The target was PTS sugar transporter subunit IIB from Mediterraneibacter.

Target sequence: MQGRPVKILIACGSGIATSTLAAQGVREICEERGIEAVIQKSNMSEVMSKASQVDIVFTTNMYREELPVPLMSVTALITGIGEEAVKKKCGDLLEEVASKI

Starting nanobody, numbered sequentially along the chain: EVQLQASGGGLVQAGGSLRLSCAASGRNFVAVITAWFRQAPGKEREFVTAINGIDGRTSYTDSVKGRFTISRDNAKNTVYLEMNSLKPEDTAVYYCATTQIYDVPDVSLESEFAYWGQGTQVTVSS

Predicted complex (target, then binder):
């Protein structure tokens, strides 16, 4: 059982609309899975410095630096291409993260 | 802080079997993708197999397909390598490596993995 909300960082390269849409998609996934979460947004330049303050990072851009927490692209939530597969993968990763905190 | 412990190596006759373990420790650490690499004496380290611990996808180098099976136990944060029908050519130090990045385009590349265990020696005698 999850002891506290999962802290999620959503990082986007540009565009307020992109980050809002990604956050909405991730929030829906958390709701569907029964995962309590707190979501914060950032730009890509802040990812490294903020990653240590969260449990998981989602990005809408290509980002491949190793972080102290899991990292996954959710670009498909924005484009709609492969959205069902990304929702499953994102939810599965969130469940694993929630089980570790 | 994050430690990978590779174990289970040893000496075995050709045709025998071994089970390697790679246990990850660390507060809240999630080993998203774990791979095994091996290095035979005088050779460069080479990719053996990998598993995505979240979705269960696996890949194997051709020379071990059908003989080796990689699996995971997420509750123990441990990945296993079952090695069957062992050949002298499988003799090597086996290293496990992991990353917390989900989207890895080529799991066979050492550069994709930030965390490495010490090796465990596997020796297959004929």
């Amino acid at each position: 059982m999850q002891g506290r909300p999962v802290k999620i960082l959503i990082a986007c390269g540009s565009g307020i609309a992109t980050s809002t849409l990604a956050a909405q998609g991730v929030r829906e996934i958390c709701e569907e899975r029964g995962i309590e979460a707190v979501i914060q947004k950032s730009n890509m330049s802040e990812v490294m410095s903020k990653a240590s303050q969260v449990d998981i990072v989602f990005t809408t851009n290509m980002y491949r630096e190793e972080l102290p927490v899991p990292l996954m692209s959710v670009t498909a939530l924005i484009t709609g291409i492969g959205e069902e597969a990304v929702k499953k993968k994102c939810g599965d990763l969130l469940e694993e993260v929630a089980s570790k905190i | 802080e994050v430690q990978l412990q590779a174990s289970g190596g040893g000496l075995v006759q050709a045709g025998g079997s071994l089970r390697l373990s790679c246990a990850a420790s660390g507060r809240n650490f999630v080993a998203v993708i774990t791979a095994w690499f091996r290095q035979a004496p005088g050779k460069e380290r080479e990719f053996v197999t990998a598993i995505n611990g979240i979705d269960g996808r696996t890949s194997y180098t051709d020379s071990v397909k059908g003989r080796f099976t990689i699996s995971r136990d997420n509750a123990k944060n441990t990945v296993y390598l079952e090695m069957n029908s062992l050949k002298p050519e499988d003799t090597a130090v086996y290293y496990c490596a992991t990353t917390q990045i989900y989207d890895v385009p080529d799991v066979s590349l050492e550069s994709e993995f930030a965390y490495w265990g010490q090796g465990t020696q596997v020796t297959v005698s004929s």

All structures and outcomes here were predicted by computation, and none was checked by experiment.

The first mutant carried I54K in the binder's CDR2, and as a result much of the predicted affinity was lost. I54 had rested against D92, L93 and E96 on a target helix, whereas the mutant could not be placed reliably. Lysine might seem suited to the two acids, but nonpolar contact with L93 probably mattered more. The starting design remained the template, the best design so far and the basis for further mutation.

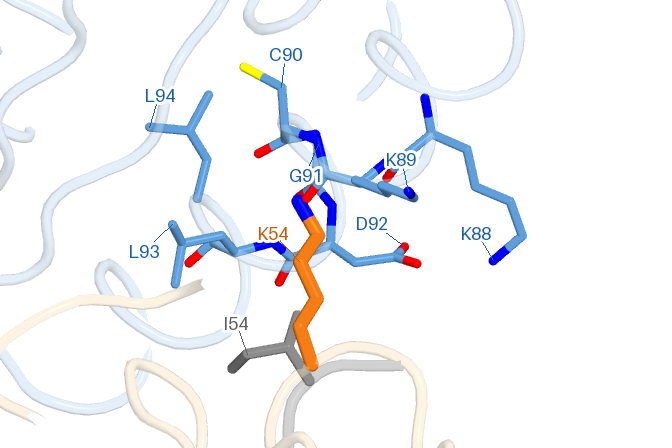
I54K laid onto the template's pose near target K89, D92 and L93, with the old side chain gray, the new one orange and target residues blue. Each close-up shows one of several predicted models, with close polar atoms joined by dashes; the text follows the consensus of the predictions, so the two can differ.

Under Y102R in CDR3, the computed affinity moved sharply downward. Y102 had formed a backbone-to-backbone hydrogen bond with target strand residue L71 and lain against M72 and K89. No dependable complex emerged with arginine, which removed the ring and may have brought a positive charge too near K89.

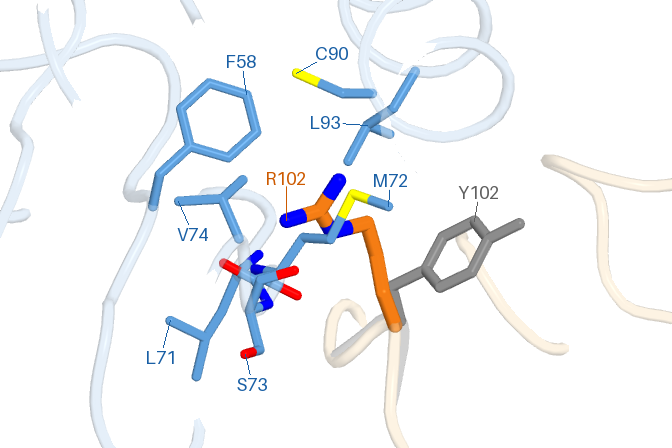
Y102R laid onto the template's pose near target L71, M72 and L93.

The model indicated that I54H in CDR2 together with Q100F in CDR3 greatly weakened the interface. Besides replacing I54 at the helix, this mutant removed a glutamine that had hydrogen-bonded to target E66, P68 and L71 and leaned on V69 and P70. Its binding mode was uncertain, and the loss could not be assigned to either mutation.

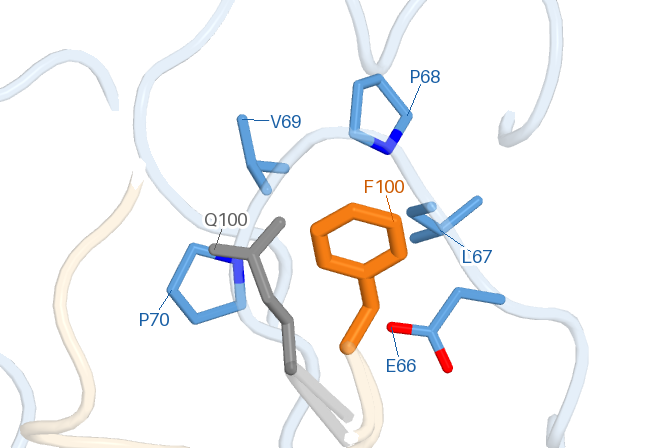
Q100F laid onto the template's pose beside target residues E66 to P70.

D55E in CDR2 was flagged as raising the predicted affinity. D55 had made no lasting target contact, while the longer glutamate just grazed target K89. Attraction between the opposite charges may have helped, although so faint a contact was a thin explanation, and binder framework residue N74 lost its contacts with target E96 and K100. This mutant became the template.

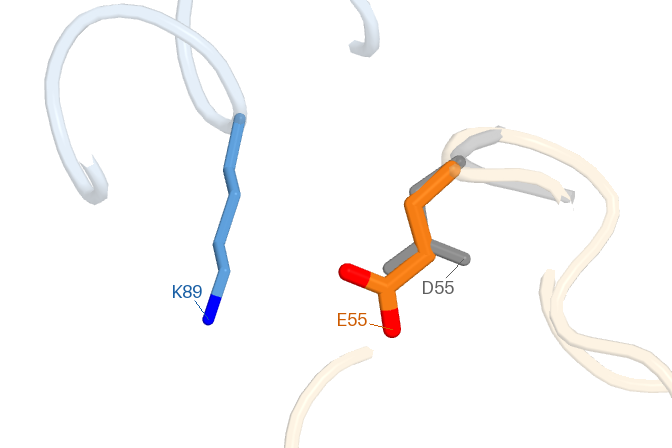
D55E beside target K89.

The likely effect of N28G in CDR1 was that binding became neither stronger nor weaker. N28 had rested on the target's terminal I101, and glycine only brushed K100. The asparagine contact therefore seemed to contribute little, and the template was kept.

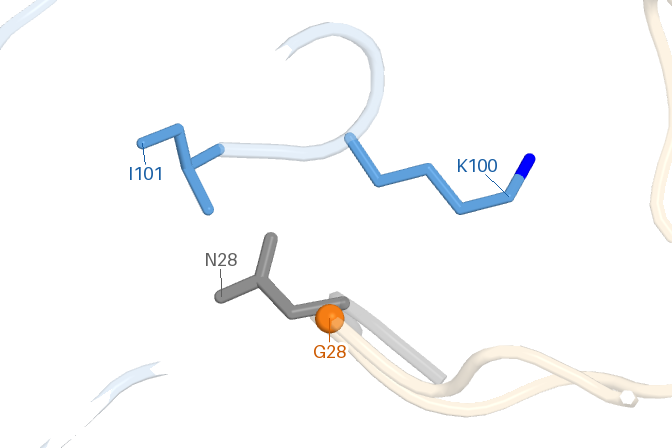
N28G beside target K100 and I101.

Against the target, D103E in CDR3 made for an essentially unchanged binder in the prediction. D103 had hydrogen-bonded to the backbone of target S73. Glutamate instead formed a salt bridge with target K89 and, through its own backbone, a hydrogen bond to R64. The exchange appeared to be about even, and it was not adopted here.

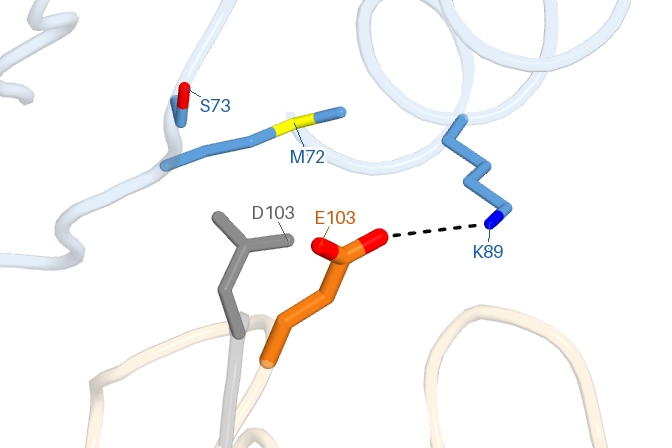
D103E near target M72, S73 and K89.

As a result of pairing D103E with F113Y, both in CDR3, predicted affinity was lost. E103 again bridged to target K89, though without the bond to R64, and neither aromatic residue at binder position 113 held a steady target contact. Since D103E alone had been neutral, the added hydroxyl was the likely burden in this pairing, perhaps through an effect on loop shape.

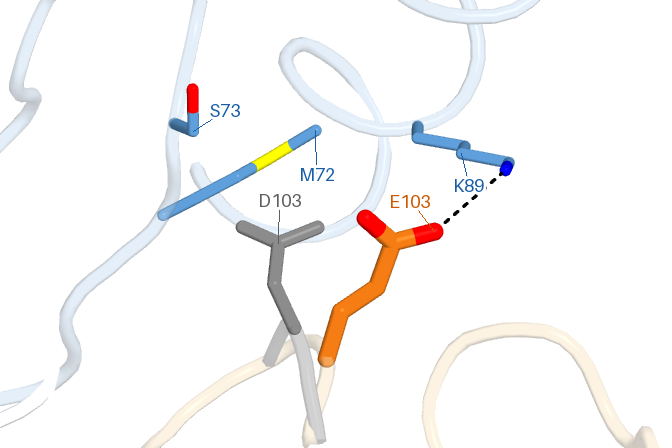
D103E in the double mutant, near target M72, S73 and K89.

Under V107P in CDR3, the modelled affinity did not move appreciably. Neither valine nor proline engaged the target steadily, and this part of the loop apparently tolerated a more constrained backbone. The template stayed as it was.

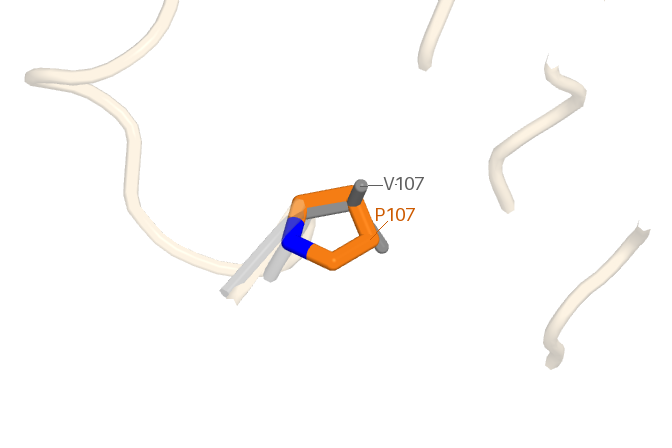
V107P, with no target residue near enough to be drawn.

According to the model, D103P in CDR3 severely weakened the interface. The aspartate that had bonded to the backbone of target S73 was gone, and no convincing bound arrangement was found. Glutamate had given up the same bond without harm, so proline probably failed by offering no substitute contact or by distorting the backbone beside binder Y102.

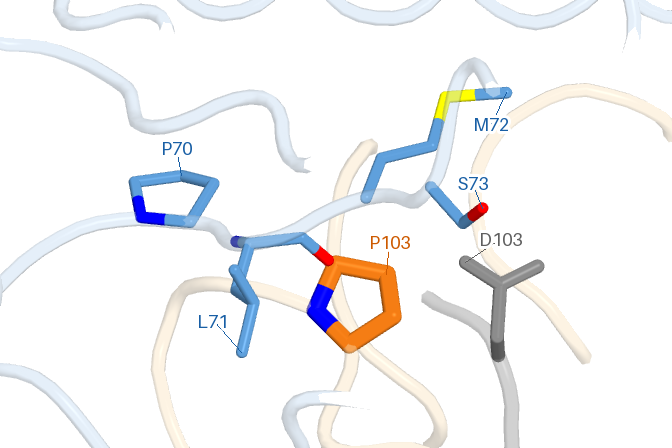
D103P laid onto the template's pose near target L71, M72 and S73.

The combination of V30L in CDR1 and Y102I in CDR3 registered a steep fall in predicted affinity. V30 had nestled among target P70, E96, V97 and K100, while Y102 had lain against M72 and K89. The mutant's position on the target was unresolved. Leucine may have crowded its site, or isoleucine may have replaced the ring poorly, but the two effects could not be separated.

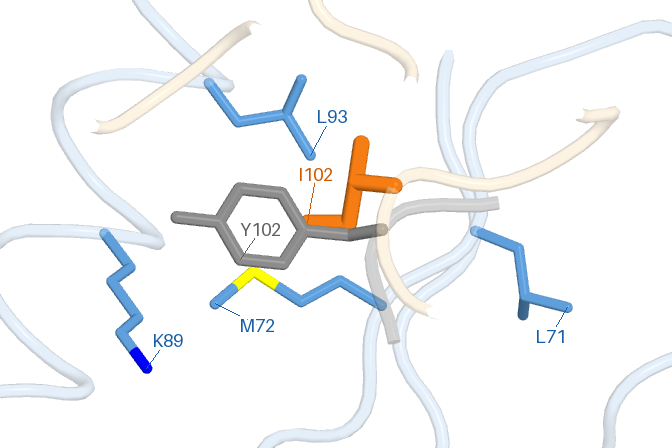
Y102I laid onto the template's pose near target L71, M72, K89 and L93.

The expected effect of Q100N in CDR3 was much weaker binding. Asparagine kept the backbone-mediated bonds to target E66 and L71 and the packing against V69 and P70, and binder V32 gained contact with P70. However, the shorter side chain bonded to the backbone of target L67 instead of P68. This suggested that the exact reach of the amide mattered, even when most contacts survived.

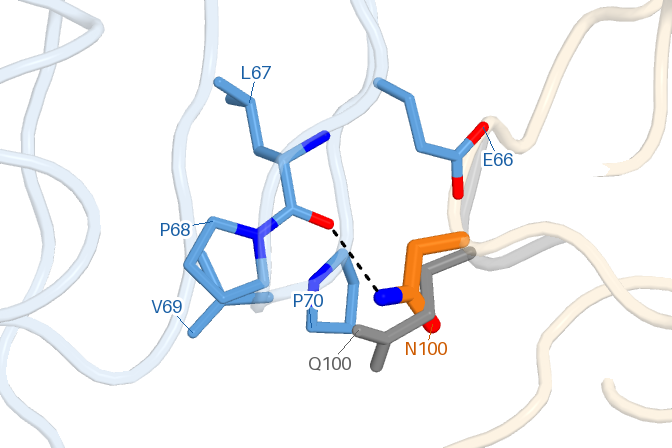
Q100N beside target E66, L67, P68, V69 and P70.

I54F in CDR2 made for a far worse predicted binder. Phenylalanine met the same target residues as isoleucine, D92, L93 and E96, so the contacts alone did not explain the drop. Taken with I54K, the result suggested that this helix surface preferred a compact aliphatic shape and that hydrophobicity was not enough.

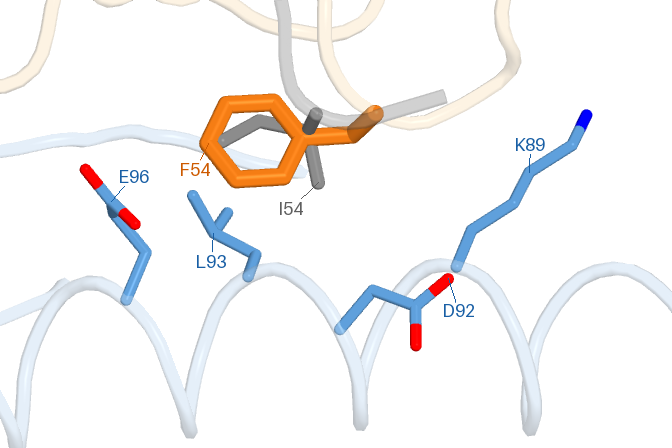
I54F near target K89, D92, L93 and E96.

As a result of Y102K in CDR3, a great deal of computed affinity was lost. Where tyrosine had joined target L71 and packed against M72 and K89, lysine gave no trustworthy complex. As with arginine, a flexible cation seemed a poor substitute for a ring next to a target lysine.

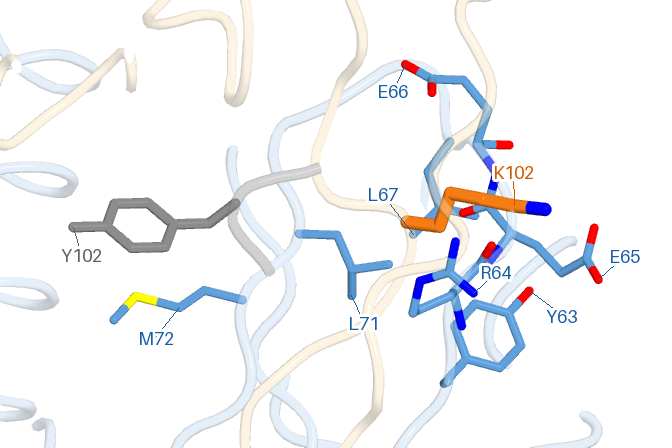
Y102K laid onto the template's pose near target R64, E66, L71 and M72.

Under N52H in CDR2 and D103E in CDR3, the predicted affinity moved upward. Position 52 had no steady target contact before or after, and E103 traded the bond to target S73 for glancing contact with R64 and K89. Elsewhere, binder Y102 reached target L93, and binder N74 recovered its contacts with E96 and K100. Binder R72 lost both a salt bridge to target E96 and an unfavorable approach to K100.

Because D103E alone had been neutral on this template, N52H probably contributed indirectly, by itself or in concert with E103. Both mutations joined D55E in the template.

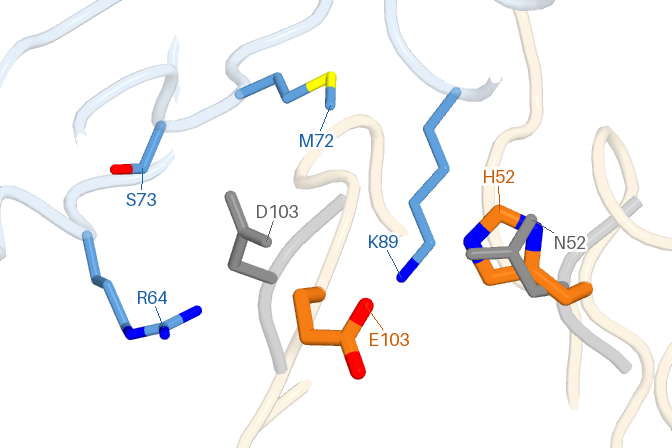
N52H and D103E, with target R64, M72, S73 and K89.

The model indicated that I101T in CDR3 greatly weakened the interface. I101 had packed against target loop residue E66, and the threonine mutant could not be positioned with confidence. The smaller, more polar side chain may have covered the nonpolar stem of E66 less well or given less support to binder Q100 and Y102.

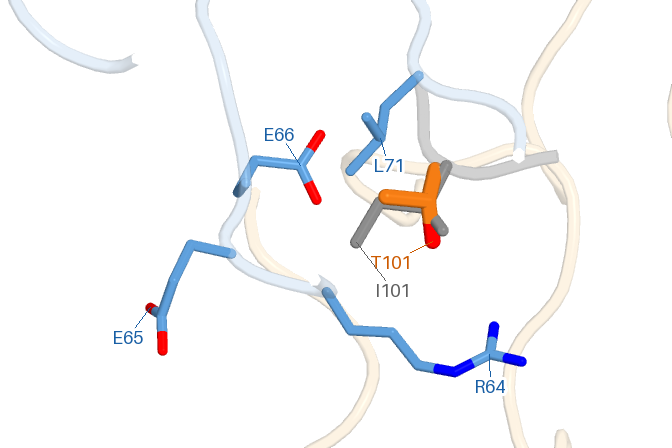
I101T laid onto the template's pose near target R64, E65, E66 and L71.

G53N in CDR2 registered a rise in predicted affinity. Neither residue touched the target consistently, so direct contacts did not account for the gain. Replacing a flexible glycine may have steadied the loop that presented I54. The mutation was carried into the template.

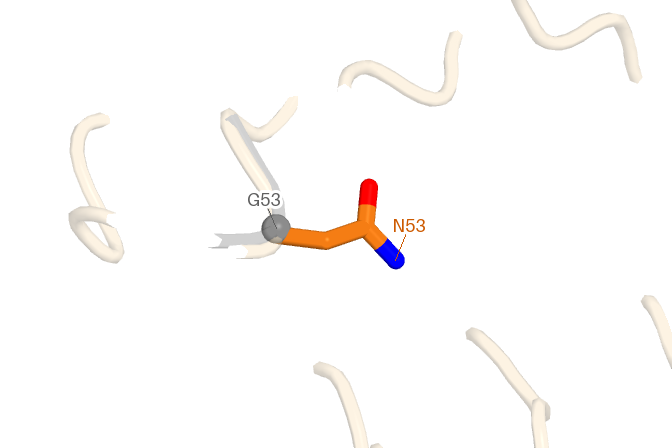
G53N, with no target residue near enough to be drawn.

The likely effect of Q100P in CDR3 was that binding became far weaker. Proline retained contact with target V69 and the backbone bond to L71, but lost the bonds to E66 and P68 and the packing on P70. Binder T99 and Y115 also let go of E66, although V32 gained contact with P70. Lacking both a backbone NH and a side-chain amide, proline presumably could not sustain this network.

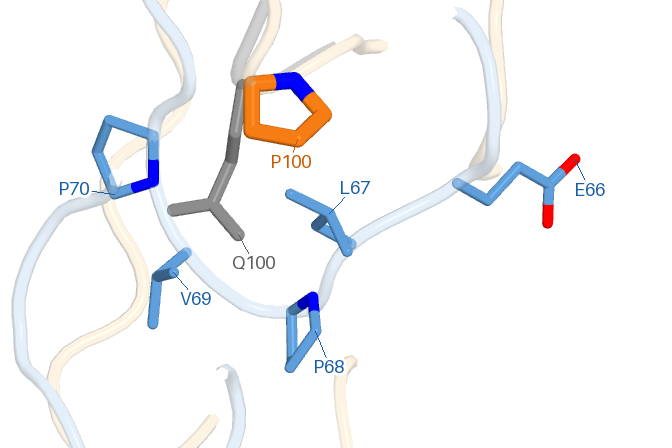
Q100P beside target E66, L67, P68, V69 and P70.

The best design overall carried N52H, G53N, D55E and D103E. It was predicted to bind far better than the starting nanobody, and its interface was modelled with confidence.

Final sequence: EVQLQASGGGLVQAGGSLRLSCAASGRNFVAVITAWFRQAPGKEREFVTAIHNIEGRTSYTDSVKGRFTISRDNAKNTVYLEMNSLKPEDTAVYYCATTQIYEVPDVSLESEFAYWGQGTQVTVSS

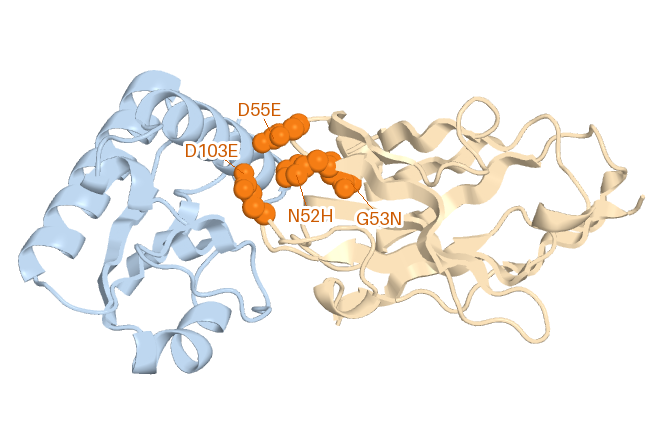
The final complex, with the target pale blue, the binder pale orange and the side chains that differ from the start as orange spheres.

The predictions favored a binder that held the target's loop and strand from E66 to M72 with three consecutive CDR3 residues: a glutamine at 100 long enough to reach the P68 backbone, a nonpolar isoleucine at 101, and an aromatic tyrosine at 102. On the target helix they favored isoleucine at binder position 54. Binder V30 sat between loop and helix, although it was never tested alone.

Gains came from the margins of this core. The favored design had glutamates at binder positions 55 and 103, the latter forming a salt bridge with target K89, and histidine and asparagine at 52 and 53, which made no steady target contact. The predictions argued against positive charge at 54 or 102, a bulky ring at 54, a shorter amide at 100, a small polar residue at 101, and proline at 100 or 103.